Mutating a minibinder against a viral replisome organizer

Target, a viral replisome organizer: MAEKRMFSAKIIESDAFLDIPATAQMLYFHICMNADDDGFVNNPRKIIRMCGASDDDLKILIDSRFLLSFDSGVVLVKHWRIHNYIPPDRYKPSCYVDEKGKVGLKQNGAYTTDPKKMVSPVEGNPKKSCYDKEIKLDKR

Starting binder, 90 residues: SIKEDLERLEKRKKEMDAEIRIILNAIKNVRKNSKKDRSLSSLKRSHIQLSSIRDLAEYFLSMEDDKDARALLKLSKRARKKVKEAIDAH

The predicted pose of the binder on its target:
Amino acid sequence: MAEKRMFSAKIIESDAFLDIPATAQMLYFHICMNADDDGFVNNPRKIIRMCGASDDDLKILIDSRFLLSFDSGVVLVKHWRIHNYIPPDRYKPSCYVDEKGKVGLKQNGAYTTDPKKMVSPVEGNPKKSCYDKEIKLDKR
Amino acid sequence: SIKEDLERLEKRKKEMDAEIRIILNAIKNVRKNSKKDRSLSSLKRSHIQLSSIRDLAEYFLSMEDDKDARALLKLSKRARKKVKEAIDAH
Repeated sequence: MAEKRMFSAKIIESDAFLDIPATAQMLYFHICMNADDDGFVNNPRKIIRMCGASDDDLKILIDSRFLLSFDSGVVLVKHWRIHNYIPPDRYKPSCYVDEKGKVGLKQNGAYTTDPKKMVSPVEGNPKKSCYDKEIKLDKR
Repeated sequence: SIKEDLERLEKRKKEMDAEIRIILNAIKNVRKNSKKDRSLSSLKRSHIQLSSIRDLAEYFLSMEDDKDARALLKLSKRARKKVKEAIDAH
């Protein structure tokens, strides 16, 4: 996870990103550092506490469309594929197969959950090895 | 002093990569808030925030050496120490 933390200037120098509070900007970086290779984070509240951020900072990131949220509490870095390229031989597919199944790619390569904006599926719905978290995570 | 170092780094801001400029601004924001609100809870929050900024600076340095990131890492540690001293004196 920590090995592949690129940040596109197109995103972090944008007016939209520069206009959110510094605490939300720091939270975003730490979420990206802790995301899996598809850009998912399963417990953003832990990261909020580690940064000294607030629930409002997370809401700002979701409302400003830097993160996508799911009913499970999982969040997704919307611009993950714009920030990062992970070579196929190093790529570790996300365990969040249900959430990933709801996501597509926009023409600009960002993730979306809006079917009207999707131009392609996210490639495949790969599974993690079931031995990693069998008790806690279903292989879905 | 921390103020003098921040002013020197501010003059270099245009030469920094975007992620490094954002670290500079984050330190400035925490210092502003910790000077404005001296309550124990605010100081403790500032200490946590400076710890996370230090960790982010260390992360960027692990990927690429950068003289401004090195300066900001040292500055975040110094600012964090000053906030800790204020907490302990409370």

The site centers on a largely hydrophobic patch of the target: Phe7 in a loop, and Ile12, Phe17, Met26, Phe29 and Met33 in helices. Around it lie the target's Lys4, Arg5, Glu13, His30 and Gly52. The binder covers this surface with helices 1 and 2. All structures and binding effects here are computed, not measured, and may be mistaken. Each mutant is built on and compared with the parent, meaning the best design so far.

1. The mutations are p.Asn29Phe/p.Arg45His, and predicted binding worsens sharply. In the parent, Asn29 on helix 1 rests against the target's Ala22, and Arg45 on helix 2 hydrogen-bonds to the backbone of the target's Gly52. The mutant has no reliable docked position to inspect. Histidine may be too short to replace arginine, or phenylalanine too bulky for its spot. The starting design remains the parent.

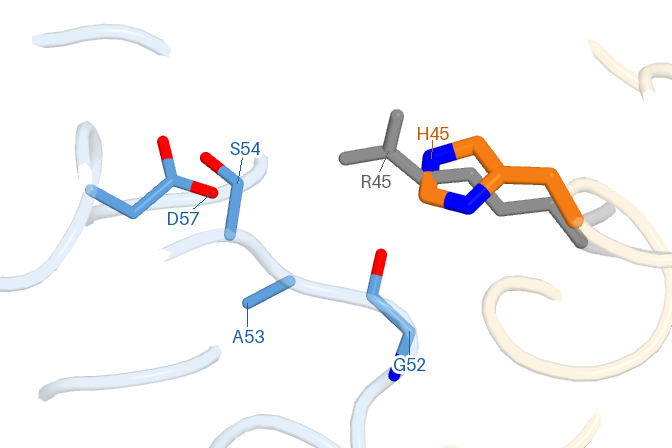
p.Arg45His laid onto the parent's pose near target Gly52, Ala53 and Ser54, with the old side chain gray, the new one orange and target residues blue. Each close-up shows one of several predicted models, with close polar atoms joined by dashes; the discussion ignores those that don't recur across predictions.

2. For p.Asn29Gln/p.Asp55Thr, the predicted binding outlook is strongly positive. Asp55 on helix 2 only grazes the target's His30, whereas Thr55 sits against it, plausibly because a small, neutral side chain with a methyl group suits the ring better than a carboxylate. The binder's Leu56 also reaches His30, and its Tyr59 reaches the target's Lys4. Gln29 gives up the contact with target Ala22. The contacts point toward Thr55, but neither mutation is tested alone, and both are carried forward.

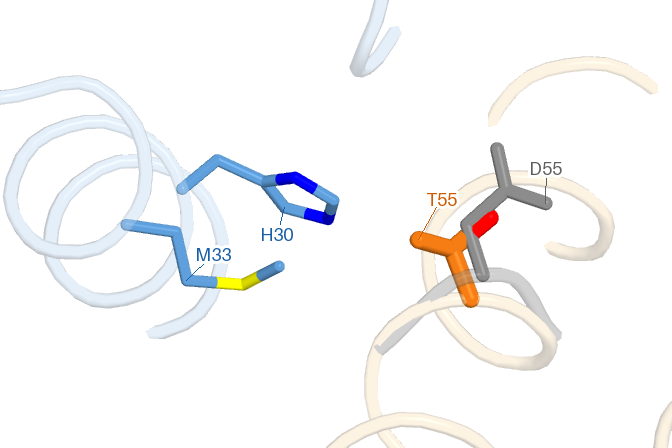
p.Asp55Thr with target His30 and Met33.

3. Relative to the parent, p.Leu56Phe/p.Ser62Lys makes the predicted interaction much weaker. Leu56, central in helix 2, lies against the target's Met26, Phe29 and His30. Phe56 trades His30 for Phe7 and Met33, while the binder's Ile22 and Ala26 lose the target's Gln25 and Met26, respectively. The larger ring may be propping helix 1 away. Lys62 also loses serine's faint contact with target Lys4, where like charges could repel. Neither is kept.

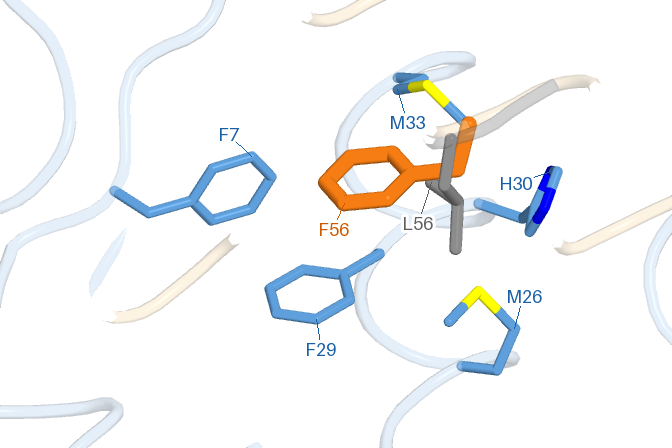
p.Leu56Phe among target Phe7, Met26, Phe29, His30 and Met33.

4. The p.Glu15Asp mutant is predicted to be about as good a binder as the parent. Neither acid makes a lasting target contact from this helix 1 position, so shortening the side chain while keeping its charge has little to act on here. The parent stays.

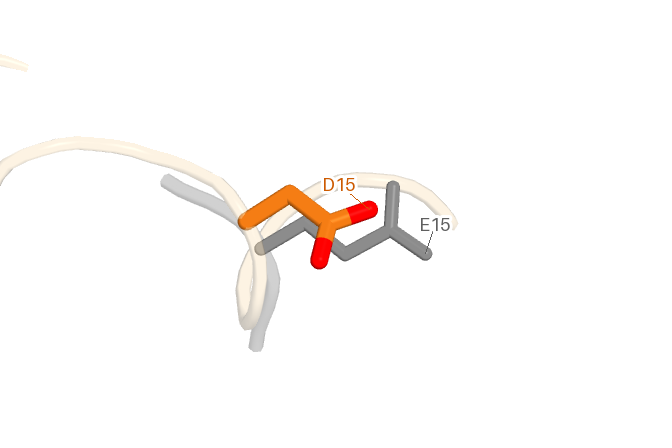
p.Glu15Asp, with no target residue close enough to draw.

5. With p.Thr55Leu/p.Tyr59Glu in place, predicted binding is far weaker than the parent's. Thr55 normally meets the target's His30. Tyr59, one turn along helix 2, lies against the target's Lys4, Arg5 and Met33 and hydrogen-bonds to the Arg5 backbone. The mutant settles into no dependable pose. Leucine might crowd His30, and glutamate removes an aromatic surface, but this pair cannot separate those effects. Both are dropped.

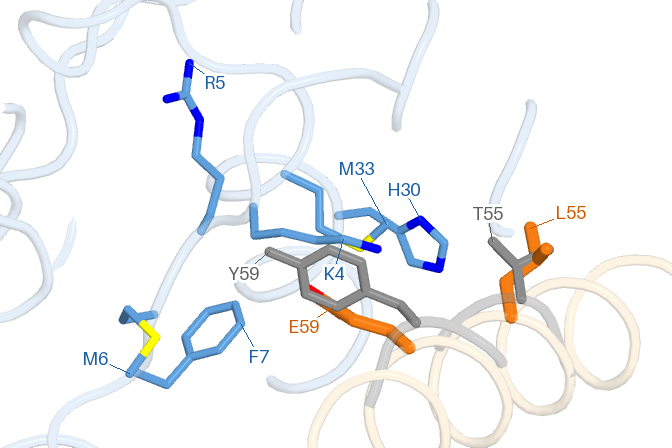
p.Thr55Leu/p.Tyr59Glu laid onto the parent's pose near target Lys4, Arg5, His30 and Met33.

6. Next is p.Ile53Val/p.Phe60Val, which is modelled to bind much less strongly than the parent. On helix 2, Ile53 normally contacts the target's Met26, and Phe60 its Phe7 and Phe29. The mutant docks differently, with Val53 against target Val97 and Val60 out of steady contact. Trimming both hydrophobic side chains probably leaves too little to hold the original arrangement. The parent is retained.

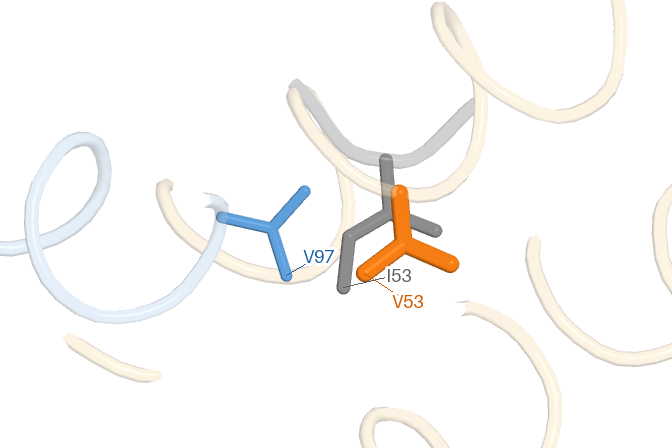
p.Ile53Val near target Val97, with the old binder laid onto the new pose.

7. The mutation is p.Glu19Ala, and predicted binding improves. Glu19 on helix 1 just brushes the target's Ile12, and Ala19 lightly touches both Ile12 and Phe29. The binder's Glu15 now meets target Ser8 and Ala9, and its Ile23 meets target Met26, although Leu56 loses Met26. Removing a long, charged side chain from beside hydrophobic residues seems to let helix 1 settle in better. This becomes the parent.

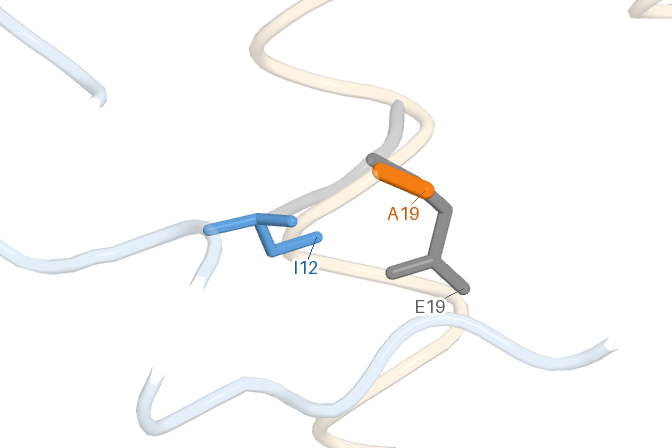
p.Glu19Ala beside target Ile12.

8. For p.Tyr59Ser, the predicted outlook is neutral. Serine keeps the target's Met33 but loses tyrosine's contacts with Lys4 and Arg5, including the hydrogen bond. Neighbors may compensate: the binder's Phe60 picks up Met33, and its Met63 shifts from target Met6 to Arg5. The tyrosine looks important but appears replaceable. With no gain, it stays.

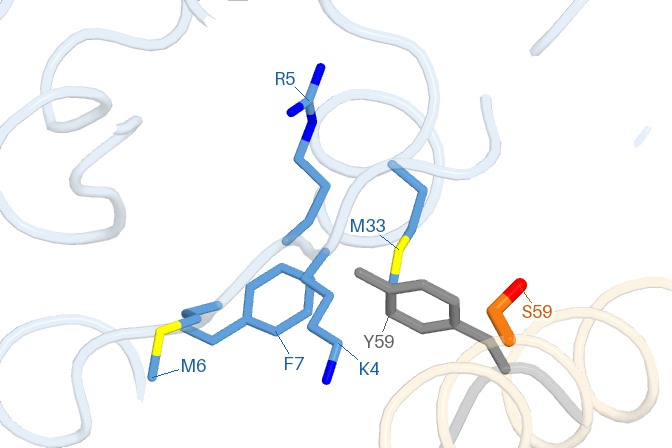
p.Tyr59Ser with target Lys4, Arg5, Phe7 and Met33.

9. Compared with the parent, p.Ile22Val leaves the predicted interaction neither stronger nor weaker. Ile22 on helix 1 nestles among the target's Ile12, Phe17, Leu18, Gln25 and Phe29. Valine lets go of Ile12 and Leu18 but holds the rest, and the binder's Gln29 gains target Ala22. A slightly smaller branched hydrophobe apparently fills enough of the pocket. Ile22 is retained.

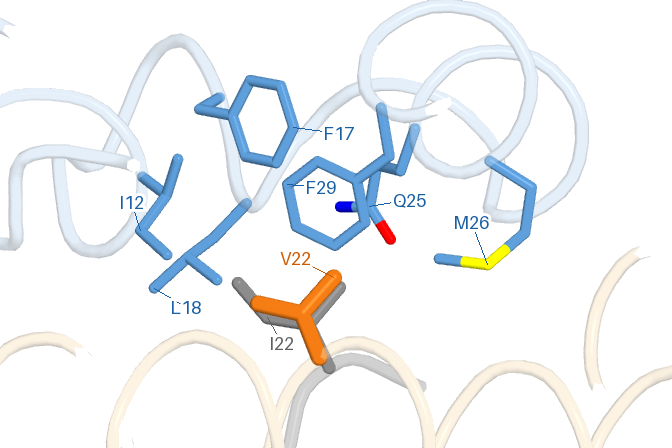
p.Ile22Val among target Ile12, Phe17, Leu18, Gln25 and Phe29.

10. The p.Asp68Asn/p.Leu72Val mutant is expected to bind about as well as the parent. Both positions are on helix 3, and neither makes sustained target contact before or after, which fits the lack of effect. Neither mutation is adopted.

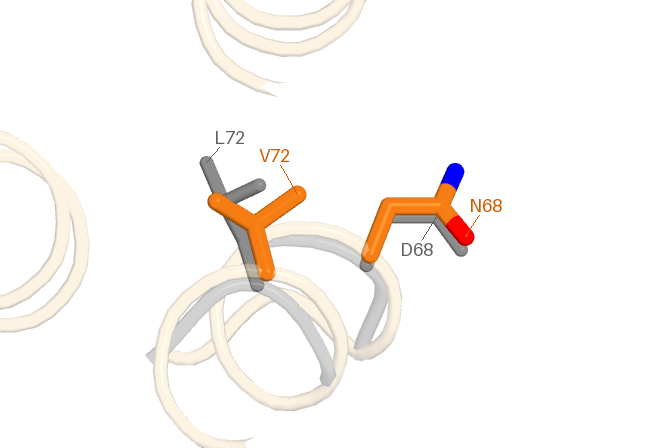
p.Asp68Asn/p.Leu72Val, with no target residue near enough to show.

11. With p.Ala26Ser/p.Phe60Leu in place, modelled binding is about the same as the parent's. Ser26 on helix 1 is small enough to sit against the target's Met26 as alanine does. Leu60 only skims the target's Phe7, where Phe60 makes fuller contact, but the binder's Tyr59 now reaches that ring and may make up the difference. The parent stands.

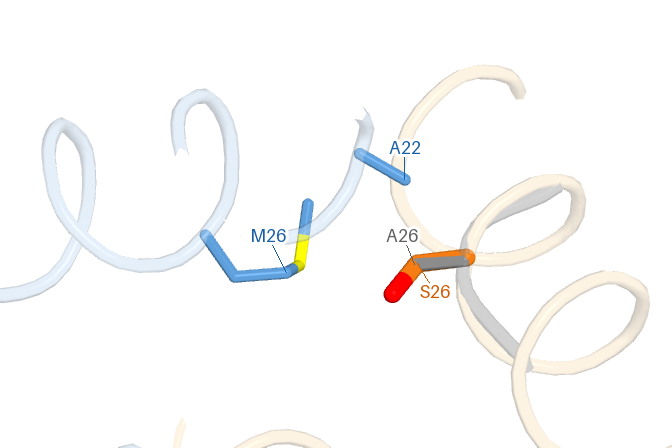
p.Ala26Ser beside target Ala22 and Met26.

12. Next is p.Ile23Met/p.Gln49Gly, predicted to bind less strongly than the parent. Met23 on helix 1 keeps isoleucine's contacts with the target's Met26 and Phe29. The visible damage is on helix 2: Gly49 loses glutamine's packing and hydrogen bond at target Gly52 and only grazes Cys51, and the binder's Arg45 loses its own bond to Gly52. Glycine, which also tends to destabilize helices, is the likelier cause, though it is not isolated. Both are discarded.

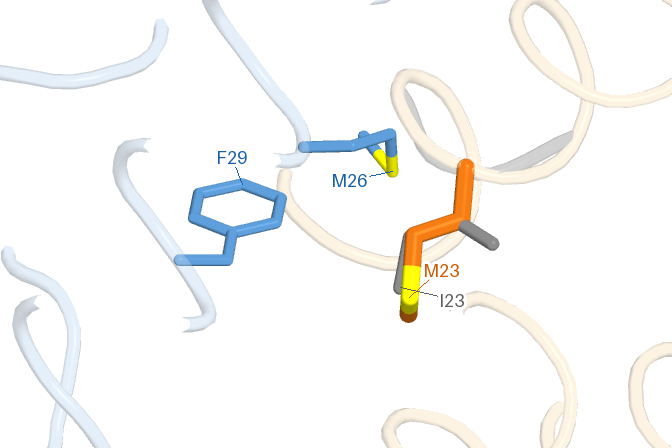
p.Ile23Met with target Met26 and Phe29.

13. The mutations are p.Arg12Glu/p.Ala18Val, both on helix 1, and predicted binding holds. Arg12 hardly reaches the target's Met6, whereas Glu12 lies against it and forms a salt bridge with target Lys4. Val18 keeps alanine's contacts with target Ile12 and Glu13, and the binder's Glu15 gains a hydrogen bond to the backbone of target Ala9. The contacts don't explain why these additions bring no gain. The parent is unchanged.

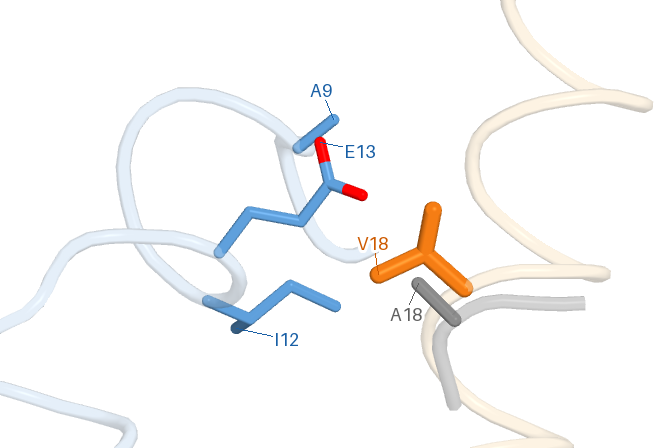
p.Ala18Val with target Ala9, Ile12 and Glu13.

14. For p.Ala19Ser/p.Phe60Met, the binding outlook is likely neutral. Ser19 stays small and lightly touches the target's Phe7 and Ile12. Met60 loses phenylalanine's contact with Phe7, and the binder's Met63 loses target Met6. Together with mutant 11, this suggests that position 60 need not be aromatic. Neither mutation is kept.

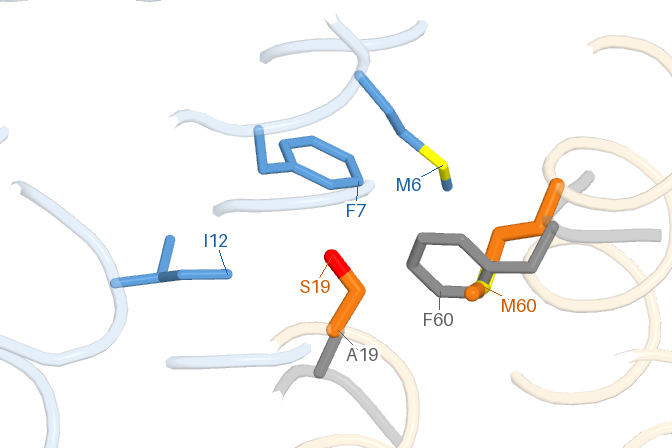
p.Ala19Ser/p.Phe60Met near target Met6, Phe7 and Ile12.

15. Relative to the parent, p.Glu15Tyr/p.Ala18Val weakens the predicted interaction. Tyr15 leaves the target's Ser8 and Ala9 for Met6 and Phe7, while Val18 again contacts target Ile12 and Glu13. The salt bridge to Glu13 passes from the binder's Arg21 to its Lys14. Since Val18 is tolerated in mutant 13, the bulky tyrosine is the main suspect, perhaps by shifting helix 1. The parent stays.

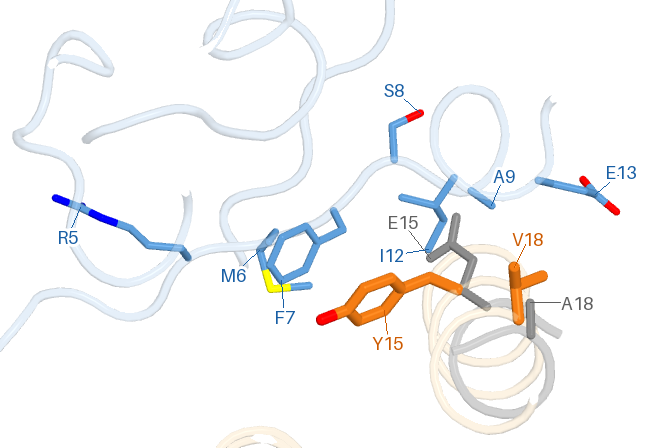
p.Glu15Tyr/p.Ala18Val with target Met6, Phe7, Ser8, Ala9, Ile12 and Glu13.

16. The p.Gln49Glu/p.Leu56Phe mutant is predicted to be a much worse binder than the parent. Glu49 still touches the target's Gly52 but loses the hydrogen bond, as a carboxylate cannot donate one. Phe56 again spreads over target Phe7, Met26, Phe29 and Met33. The binder's Ser52 gains a hydrogen bond to target His30, but its Ile22 loses target Leu18, and its Ile23 loses Met26 and Phe29. The echo of mutant 3 suggests that Phe56 wedges helix 1 away, though Glu49 may contribute. Both are dropped.

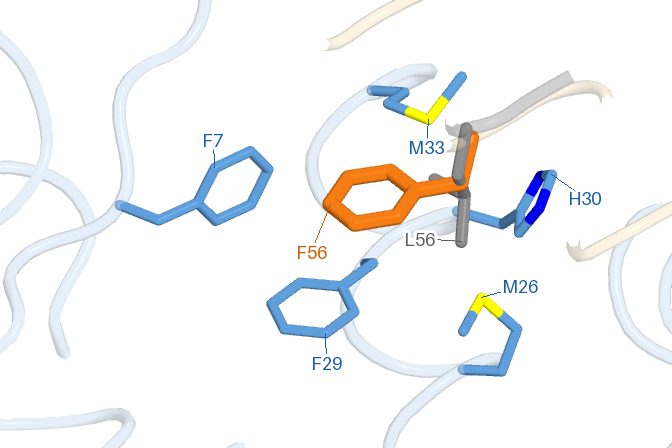
p.Leu56Phe surrounded by target Phe7, Met26, Phe29, His30 and Met33.

17. With p.Gln29Glu/p.Tyr59Glu in place, predicted binding roughly matches the parent's. Glu29 firms up a faint contact with the target's Ala22. Glu59 behaves much like Ser59, keeping target Met33 but losing Lys4 and Arg5, while the binder's Phe60 picks up Met33. That makes Leu55 the likelier problem in mutant 5, although the parent and accompanying mutation differ. Nothing is carried forward.

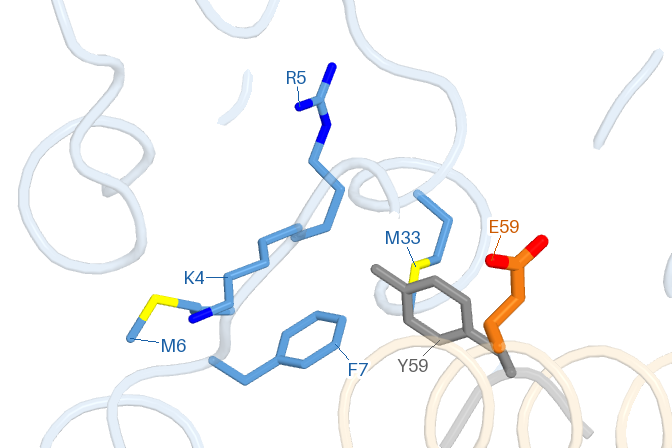
p.Tyr59Glu with target Lys4, Arg5, Phe7 and Met33.

18. Next is p.Glu15Asp/p.Ile23Ala, modelled to bind more strongly than the parent. Where Glu15 touches the target's Ser8 and Ala9, Asp15 lies against Phe7 and Ser8 and hydrogen-bonds to the Ala9 backbone. Ala23 keeps target Met26 and releases Phe29. The binder's Ala19 now sits against Phe7 and Phe29, and its Gln29 against target Ala22, though Leu56 loses target His30. Shorter side chains seem to let helix 1 lie closer. Asp15 alone is neutral in mutant 4, but that parent still has Glu19, so Ala23 cannot take sole credit. Both are kept.

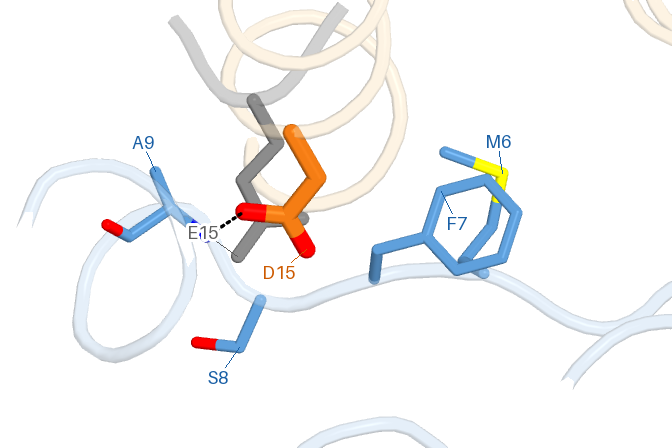
p.Glu15Asp with target Met6, Phe7, Ser8 and Ala9.

The best design overall is mutant 18, which carries p.Glu15Asp/p.Glu19Ala/p.Ile23Ala/p.Asn29Gln/p.Asp55Thr. It has a well-defined modelled interface and is predicted to bind far better than the starting design.

Final binder: SIKEDLERLEKRKKDMDAAIRIALNAIKQVRKNSKKDRSLSSLKRSHIQLSSIRTLAEYFLSMEDDKDARALLKLSKRARKKVKEAIDAH

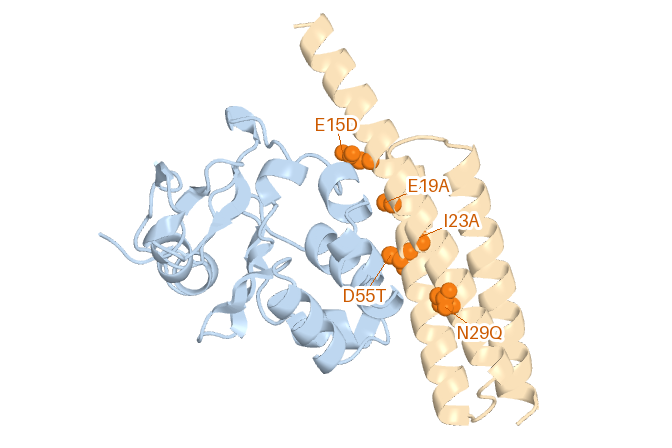
The final complex, with the target pale blue, the binder pale orange and side chains that differ from the start as orange spheres.

For this target, the predictions favor a close-fitting helix 1 with small side chains around one branched hydrophobe. That means alanine at binder positions 19 and 23, alanine or serine at 26, and isoleucine or valine at 22, facing the target's Phe17 and Phe29. A short acid at binder position 15 suits the target backbone at Ala9, and the binder's Arg21 pairs with target Glu13.

On helix 2, they favor Leu56 against target Phe7 and Phe29, Ile53 against Met26, and small Ser52 and Thr55 against His30. The binder's Arg45 and Gln49 supply long hydrogen-bond donors for the backbone of target Gly52. Positions 59 and 60 are more forgiving, with 59 accepting serine or glutamate and 60 accepting leucine or methionine.

The changes to avoid are glutamate at binder position 19 and shrinking 53 and 60 together. Less certainly, since these always come paired with another mutation, the predictions also disfavor aromatics at 15, 29 or 56, leucine at 55, and losing Arg45 or Gln49.